The binder covered a surface made largely of strands on a zinc-binding domain-containing protein from Prosthecobacter. This surface took in both ends of the target chain, along with a neighbouring strand and loop bearing aromatic side chains.

Target sequence: MAACTQFTCSHCGFKVDAWSDGNPYLTDRDGKRHFFYHPGDYWEPRAFYQQQTGCDEVREDEYLAFWKERGGNEGDWLCLQCGRQTRRDPKRDRMRCTGCSKPKLRNTNRLEGRTCPKCRKGIFRGEMTAIS

Starting design, a 79-residue minibinder: GSSKRPESVVDLREKDPARRSDALDRLVDIAEEIKDDPPEAALMFRIAKRALAPGDWREFVRRLRRREAYRDFDGDAVR

Here is the predicted structure of the unmutated complex.
């Protein structure tokens, strides 16, 4: 299962939603990322593997190798400079803000107690709000 | 693929009585799906207990205990 934490600035009320599982993906032959979420995150990526390879069955060692080659996770990131949000895979993508270009991206799951970048006066406090 | 989570999301802050009842039933279904992963189940119970109002937590536990896998579940032991 995955859980959502909503972080709220103590001063200005700015809100950021953070999902515990991020955005896991497999890349197709054209380089397009396809995302898989609970409850389909066991069977859907296996079906995708079969579609991409033409295999009639899923061999676990070959499937895990496929994940190693084609898989990743786009975390959700908050720019601590300007407050823009973006999705990035830190193992594959450039980790700079899409707006201000600063290398100040912070994973949204790690906002507890951090200074709000919108007002710079409040701090984030998290509350769990959803399960998937 | 889509990046959103539509029908599987259980809103723990739902206020409408009918949708809240449906949310509790979906939490029981999730608990059943993960019953063979005790660390994951324990985490879900801790989250749900902290996020749900006390009355909703008690009703969740009551519904959960109707499932064979959770007949002996102790909601008061969840931290």
């Amino acid at each position: 299962m995955a859980a959502c934490t909503q972080f709220t600035c103590s001063h200005c009320g700015f809100k950021v939603d953070a999902w515990s599982d991020g955005n896991p993906y497999l890349t197709d032959r054209d380089g397009k990322r396809h995302f898989f979420y609970h409850p389909g995150d066991y069977w859907e990526p296996r079906a995708f593997y079969q579609q991409q390879t033409g295999c009639d069955e899923v061999r676990e060692d070959e499937y895990l190798a496929f994940w190693k080659e084609r898989g990743g996770n786009e975390g959700d990131w908050l720019c601590l400079q300007c407050g823009r949000q973006t999705r990035r895979d830190p193992k594959r993508d450039r980790m700079r803000c899409t707006g201000c270009s600063k290398p100040k991206l912070r994973n949204t799951n790690r906002l507890e107690g951090r200074t709000c970048p919108k007002c710079r006066k409040g701090i984030f406090r998290g509350e769990m709000t959803a399960i998937s | 693929g889509s990046s959103k989570r539509p029908e599987s999301v259980v809103d723990l802050r739902e206020k409408d009585p009918a949708r809240r009842s449906d949310a509790l039933d979906r939490l029981v279904d999730i608990a059943e799906e993960i019953k063979d992963d005790p660390p994951e189940a324990a985490l879900m119970f801790r989250i749900a207990k902290r996020a749900l109002a006390p009355g909703d937590w008690r009703e969740f536990v009551r519904r959960l205990r109707r499932r064979e896998a959770y007949r002996d579940f102790d909601g008061d032991a969840v931290r």

The binder laid its long N-terminal loop along the target's C-terminal strand, M128 to S132, while its first two helices met that strand and the target's M1. All structures and outcomes described here were computed, and none was measured in an experiment. Each round edited the working design, the best obtained up to that point.

The first round combined R13Q and M44I, and predicted affinity was lower. In the binder's loop, R13 had hydrogen-bonded to target Q6 and rested against target T129; the shorter glutamine kept only the T129 contact. In helix 2, M44 had lain against target M1 and I131, whereas isoleucine reached only M1. Either loss could have mattered, and neither edit was kept.

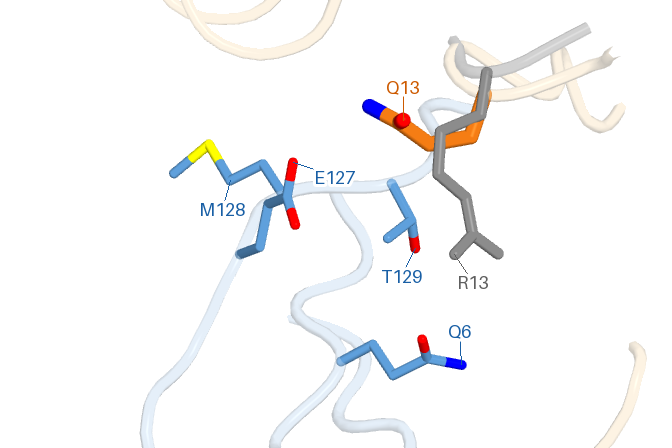
R13Q near target Q6, E127, M128 and T129, with the old side chain in gray, the new one in orange and target residues in blue. Here and below, any dashes link polar atoms that lie close in one sampled model; the text counts only contacts that most of the models share.

R5N left predicted affinity essentially unchanged. This loop arginine had packed on target W19 and Y37, formed a salt bridge with D21 and hydrogen-bonded to the backbone of G22. Asparagine instead bonded to the backbone of target Y37 and H38 and lay against those residues and P39. One set of contacts apparently stood in for the other, and the working design retained R5.

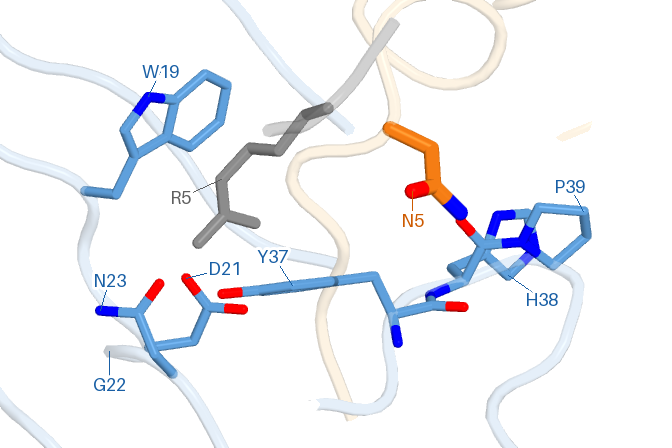
R5N with target W19, D21, G22, N23, Y37, H38 and P39.

With L43F, in helix 2, predicted affinity again stayed about the same. Phenylalanine touched target M1 as leucine had, and binder I30 came into contact with M1 too. The methionine seemed to accept either hydrophobic partner, so the larger ring offered no clear benefit and was not adopted.

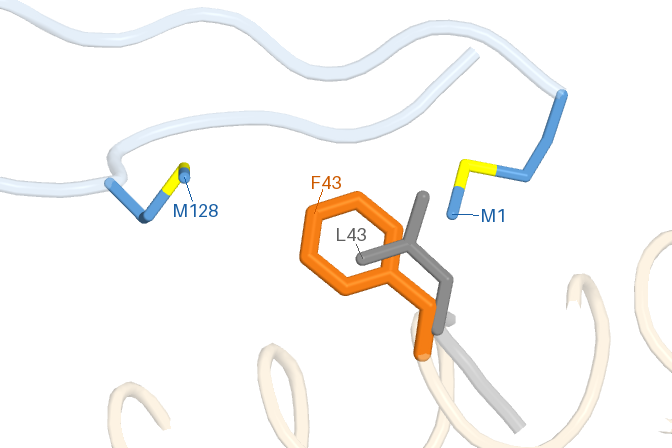
L43F beside target M1 and M128.

R5H and V10S together gave a far lower predicted affinity. The variant could not be placed on the target with confidence, so its contacts were unknown. Histidine is shorter than R5 and mostly uncharged, making it a poor partner for target D21. V10 had paired its backbone with that of target I131, and serine, which favors an extended strand less than valine does, may have loosened that pairing. The two effects could not be separated, and both edits were dropped.

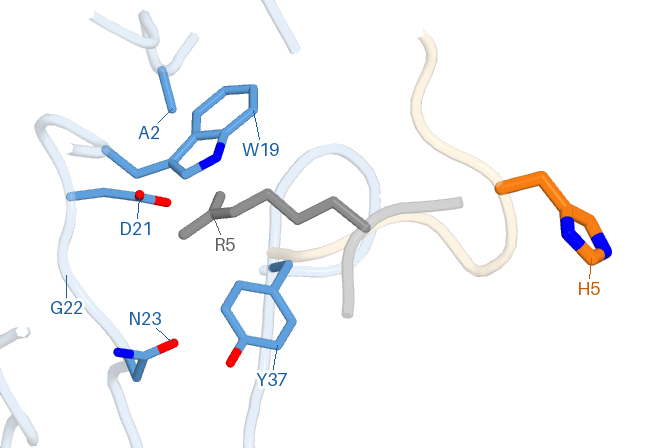
R5H, with the variant laid onto the earlier pose, near target A2, W19, D21, G22, N23 and Y37.

The next round introduced D56S, and predicted affinity was higher. Neither aspartate nor serine at this helix 3 position made a lasting contact with the target, so the interface contacts did not explain the gain. S56 entered the working design.

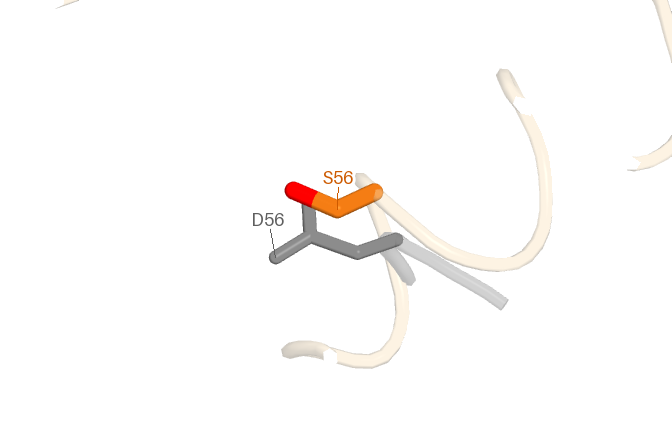
D56S, with no target residue close enough to be drawn.

V9L lowered predicted affinity. Both side chains sat against target W19, and binder K4 even gained a contact with target Y37, so no lost contact accounted for the result. Since position 9 adjoins the backbone pairing at V10, the β-branched valine may have held the loop in a more suitable extended shape. Valine stayed.

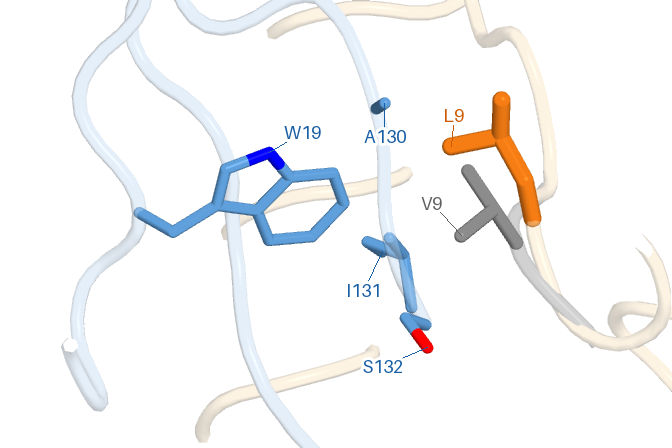
V9L with target W19, A130, I131 and S132.

After S3K, predicted affinity rose. Serine, near the tip of the binder's loop, had only grazed target N23, F35, Y37 and R87. Lysine lay against all of them and hydrogen-bonded to N23 through its own backbone, although it brought a positive charge close to R87. Binder G1 also formed backbone hydrogen bonds with target D21 and G22, while R5 gave up its contacts with W19, D21 and G22. The gain may therefore have come from the reseated N-terminus more than from the lysine side chain itself. K3 was carried forward.

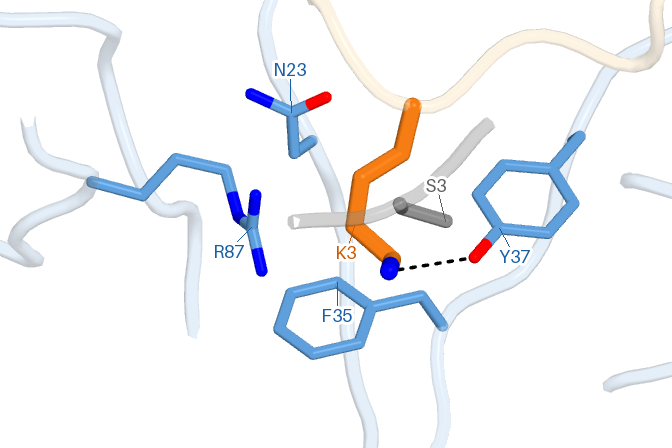
S3K, with the old binder laid onto the new pose, among target N23, F35, Y37 and R87.

I30R, in helix 1, made little difference to predicted affinity. Isoleucine had packed on target M1, whereas arginine merely brushed H38, I131 and S132. Elsewhere, binder V10 replaced L12 against target I131, R13 formed a salt bridge with target E127, and A51 met target M128. These shifts may have offset the lost contact, and the working design kept I30.

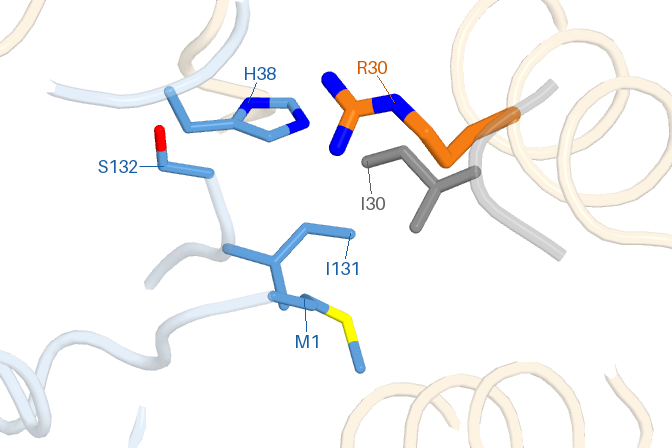
I30R near target M1, H38, I131 and S132.

The pair K3G and R5N brought a higher predicted affinity. Glycine gave up the lysine's packing but preserved the backbone hydrogen bond to target N23, and it removed the positive charge beside R87. R5, which by then contacted target Y37 and formed a salt bridge with target E44, became an asparagine that scarcely reached Y37, H38 and P39. Less charge repulsion and a more flexible backbone were plausible explanations. R5N alone had been neutral, but in a different background, so neither edit could take sole credit. Both joined the working design.

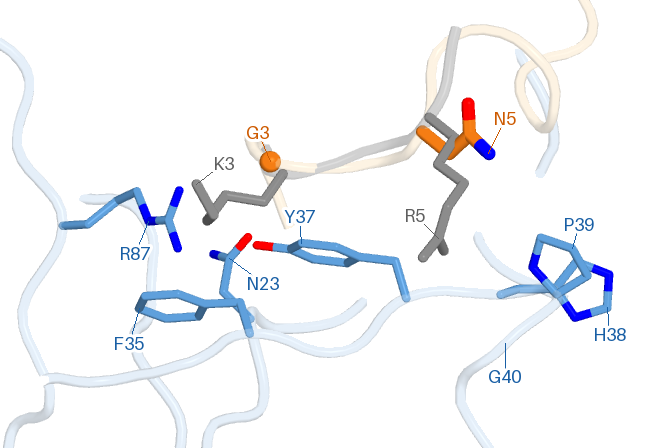
K3G and R5N with target N23, F35, Y37, H38, P39, G40 and R87.

Predicted affinity fell with S2Q. Serine had hydrogen-bonded to target N23 and D76 through its backbone and to D76 through its hydroxyl. Glutamine kept the backbone bonds, but its side chain only leaned on D76 and bonded instead to the backbone of target D17. Binder G1 also lost its backbone pairing with target D21. A short hydroxyl side chain apparently fitted this site better, and S2 was retained.

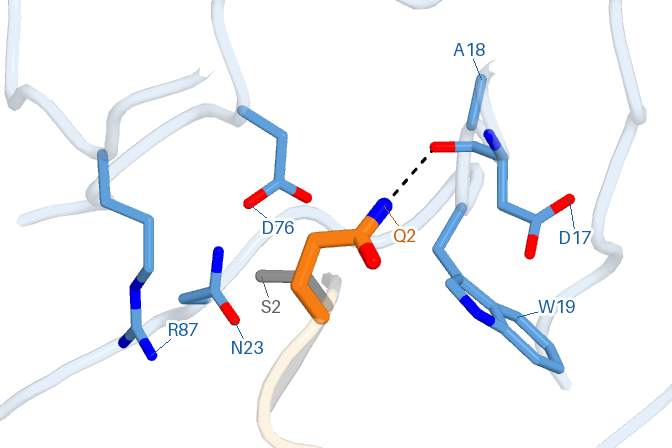
S2Q with target D17, A18, W19, N23, D76 and R87.

L12T resulted in a lower predicted affinity. Leucine had paired its backbone with target T129 and lain across T129, A130 and I131. Threonine preserved the pairing and added a hydrogen bond to the T129 backbone, but no longer packed on that residue. Binder R13 traded its bond to target Q6 for a salt bridge with E127, M44 left target I131, and I47 moved from target M128 to A3, with binder R50 meeting M128 instead. The smaller, more polar residue seemed to unsettle the surrounding hydrophobic cluster, and leucine remained.

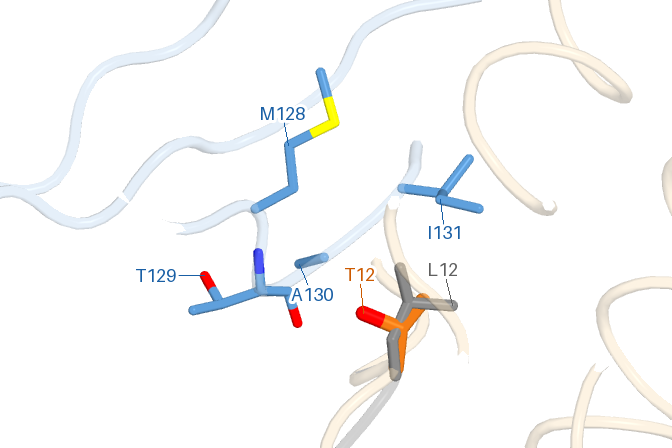
L12T along target M128, T129, A130 and I131.

With R13A, predicted affinity was far lower. No reliable binding pose emerged. Alanine can neither donate arginine's side-chain hydrogen bond to target Q6 nor offer much surface to T129. This single edit suggested that R13 helped to anchor the loop, in keeping with the decline in the round that included R13Q. It was discarded.

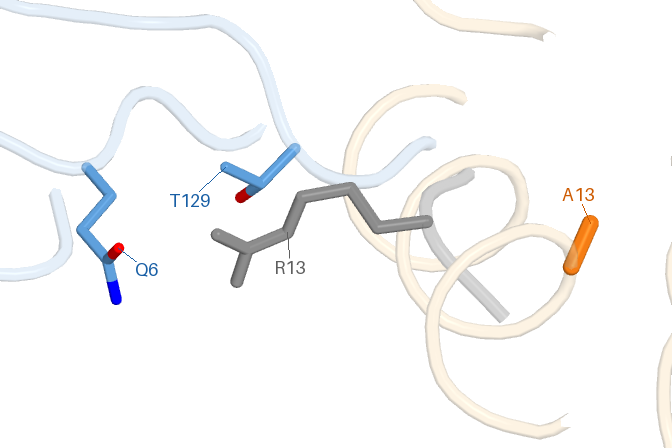
R13A, with the variant laid onto the earlier pose, near target Q6 and T129.

A51I, in helix 2, reduced predicted affinity. Alanine had made only glancing contact with target M128, and isoleucine packed against it. Binder K4 gained a contact with target Y37, but G1 lost its backbone pairing with target D21. The added bulk may have nudged the whole binder, and β-branched residues also favor helices less than alanine does. A51 was left in place.

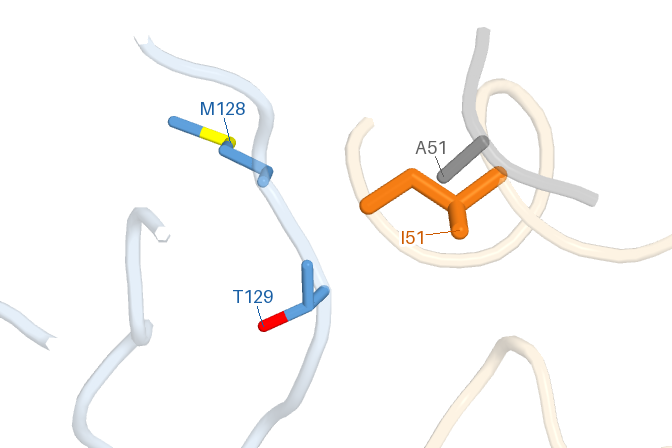
A51I beside target M128 and T129.

R66A had no appreciable effect on predicted affinity. This helix 3 position had no persistent contact with the target as either arginine or alanine, which was consistent with the result. The edit was not taken up.

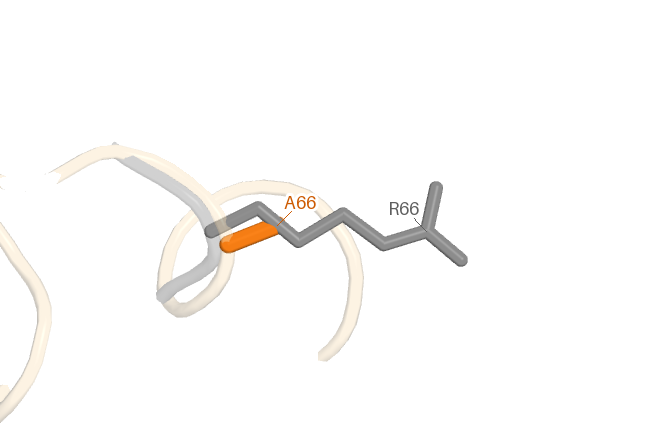
R66A, with no target residue near enough to be shown.

For R26Q, predicted affinity held roughly level. Although helix 1 contributed to the interface, neither side chain at this position engaged the target steadily, and its charge seemed to matter little. The working design kept R26.

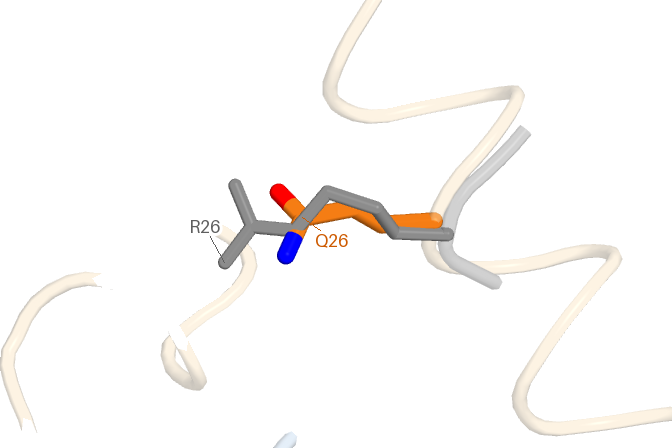
R26Q, with no target residue within drawing distance.

A round pairing R13F with I47M produced a far lower predicted affinity. The complex could no longer be modelled with confidence. Phenylalanine cannot reproduce the hydrogen bond from R13 to target Q6, and in helix 2 a flexible methionine replaced the isoleucine that had rested on target M128 and I131. Given the result for R13A, losing the arginine might have been enough, so the effect of I47M remained unknown. Both edits were set aside.

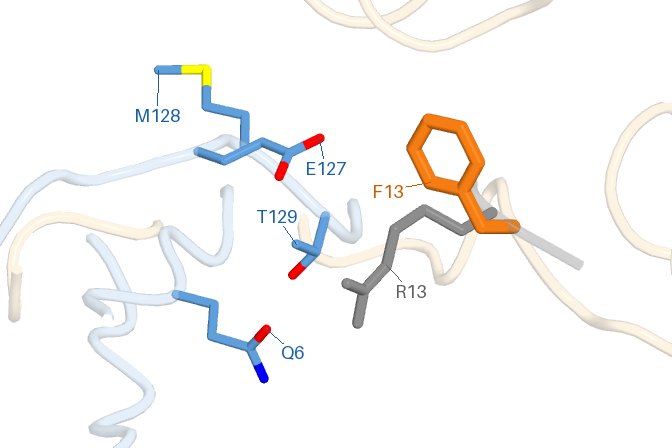
R13F, with the variant laid onto the earlier pose, near target Q6, E127, M128 and T129.

E40F sharply lowered predicted affinity. This helix 2 glutamate had both packed on target M1 and hydrogen-bonded to its backbone, whereas phenylalanine provided only the packing. The target's chain end probably needed a polar partner at this spot, which an aromatic ring could not supply. E40 was retained.

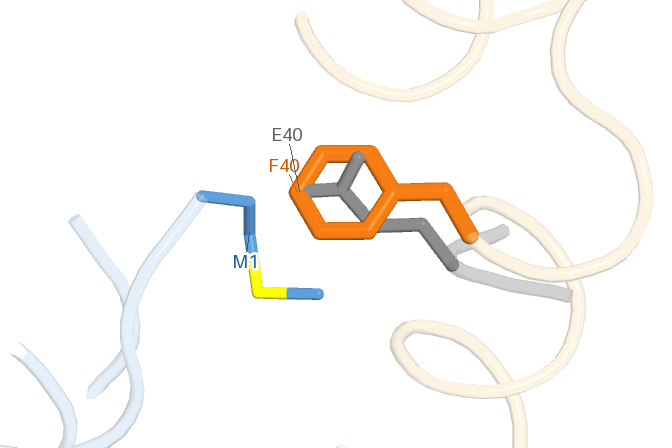
E40F beside target M1.

The best design overall was the one reached with K3G and R5N. It differed from the start by S3G, R5N and D56S, its modelled interface was confident, and its predicted affinity was far higher than that of the starting design.

Final design: GSGKNPESVVDLREKDPARRSDALDRLVDIAEEIKDDPPEAALMFRIAKRALAPGSWREFVRRLRRREAYRDFDGDAVR

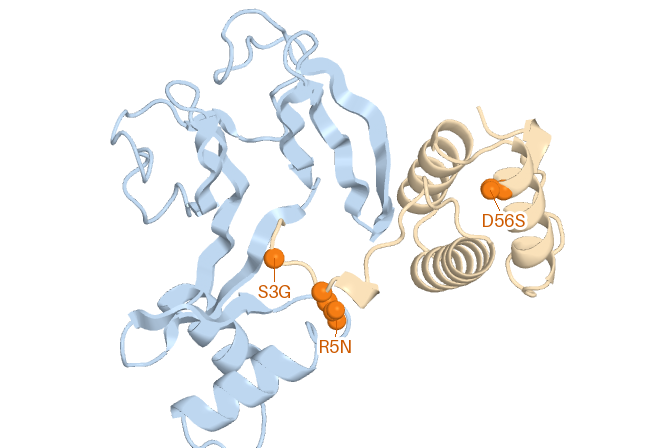
The final complex, with the target in pale blue, the binder in pale orange and the side chains that differ from the start as orange spheres.

Against this target, the predictions favored an extended binder loop held by backbone hydrogen bonds. At its tip, the small residues G1, S2 and G3 bonded to target D21, G22, N23 and D76, with the serine hydroxyl suiting D76. Next to them, binder K4 formed a salt bridge with target D21, and S8 bonded to target S132, though neither position was varied. Further along, the preferred residues were valine at 9 against target W19, valine and leucine at 10 and 12 paired with target I131 and T129, and arginine at 13 reaching target Q6. From the helices, the hydrophobic L27, I30, L43, M44 and I47 covered target M1, M128 and I131, while position 40 favored a glutamate able to bond to the M1 backbone. Binder positions 5, 26, 30, 43 and 66 tolerated at least one substitution, and serine was preferred at 56 for reasons the contacts did not reveal. The changes to avoid, by these predictions, were replacing R13, putting an aromatic ring at 40, making position 12 smaller and polar, and adding bulk at 2, 9 or 51.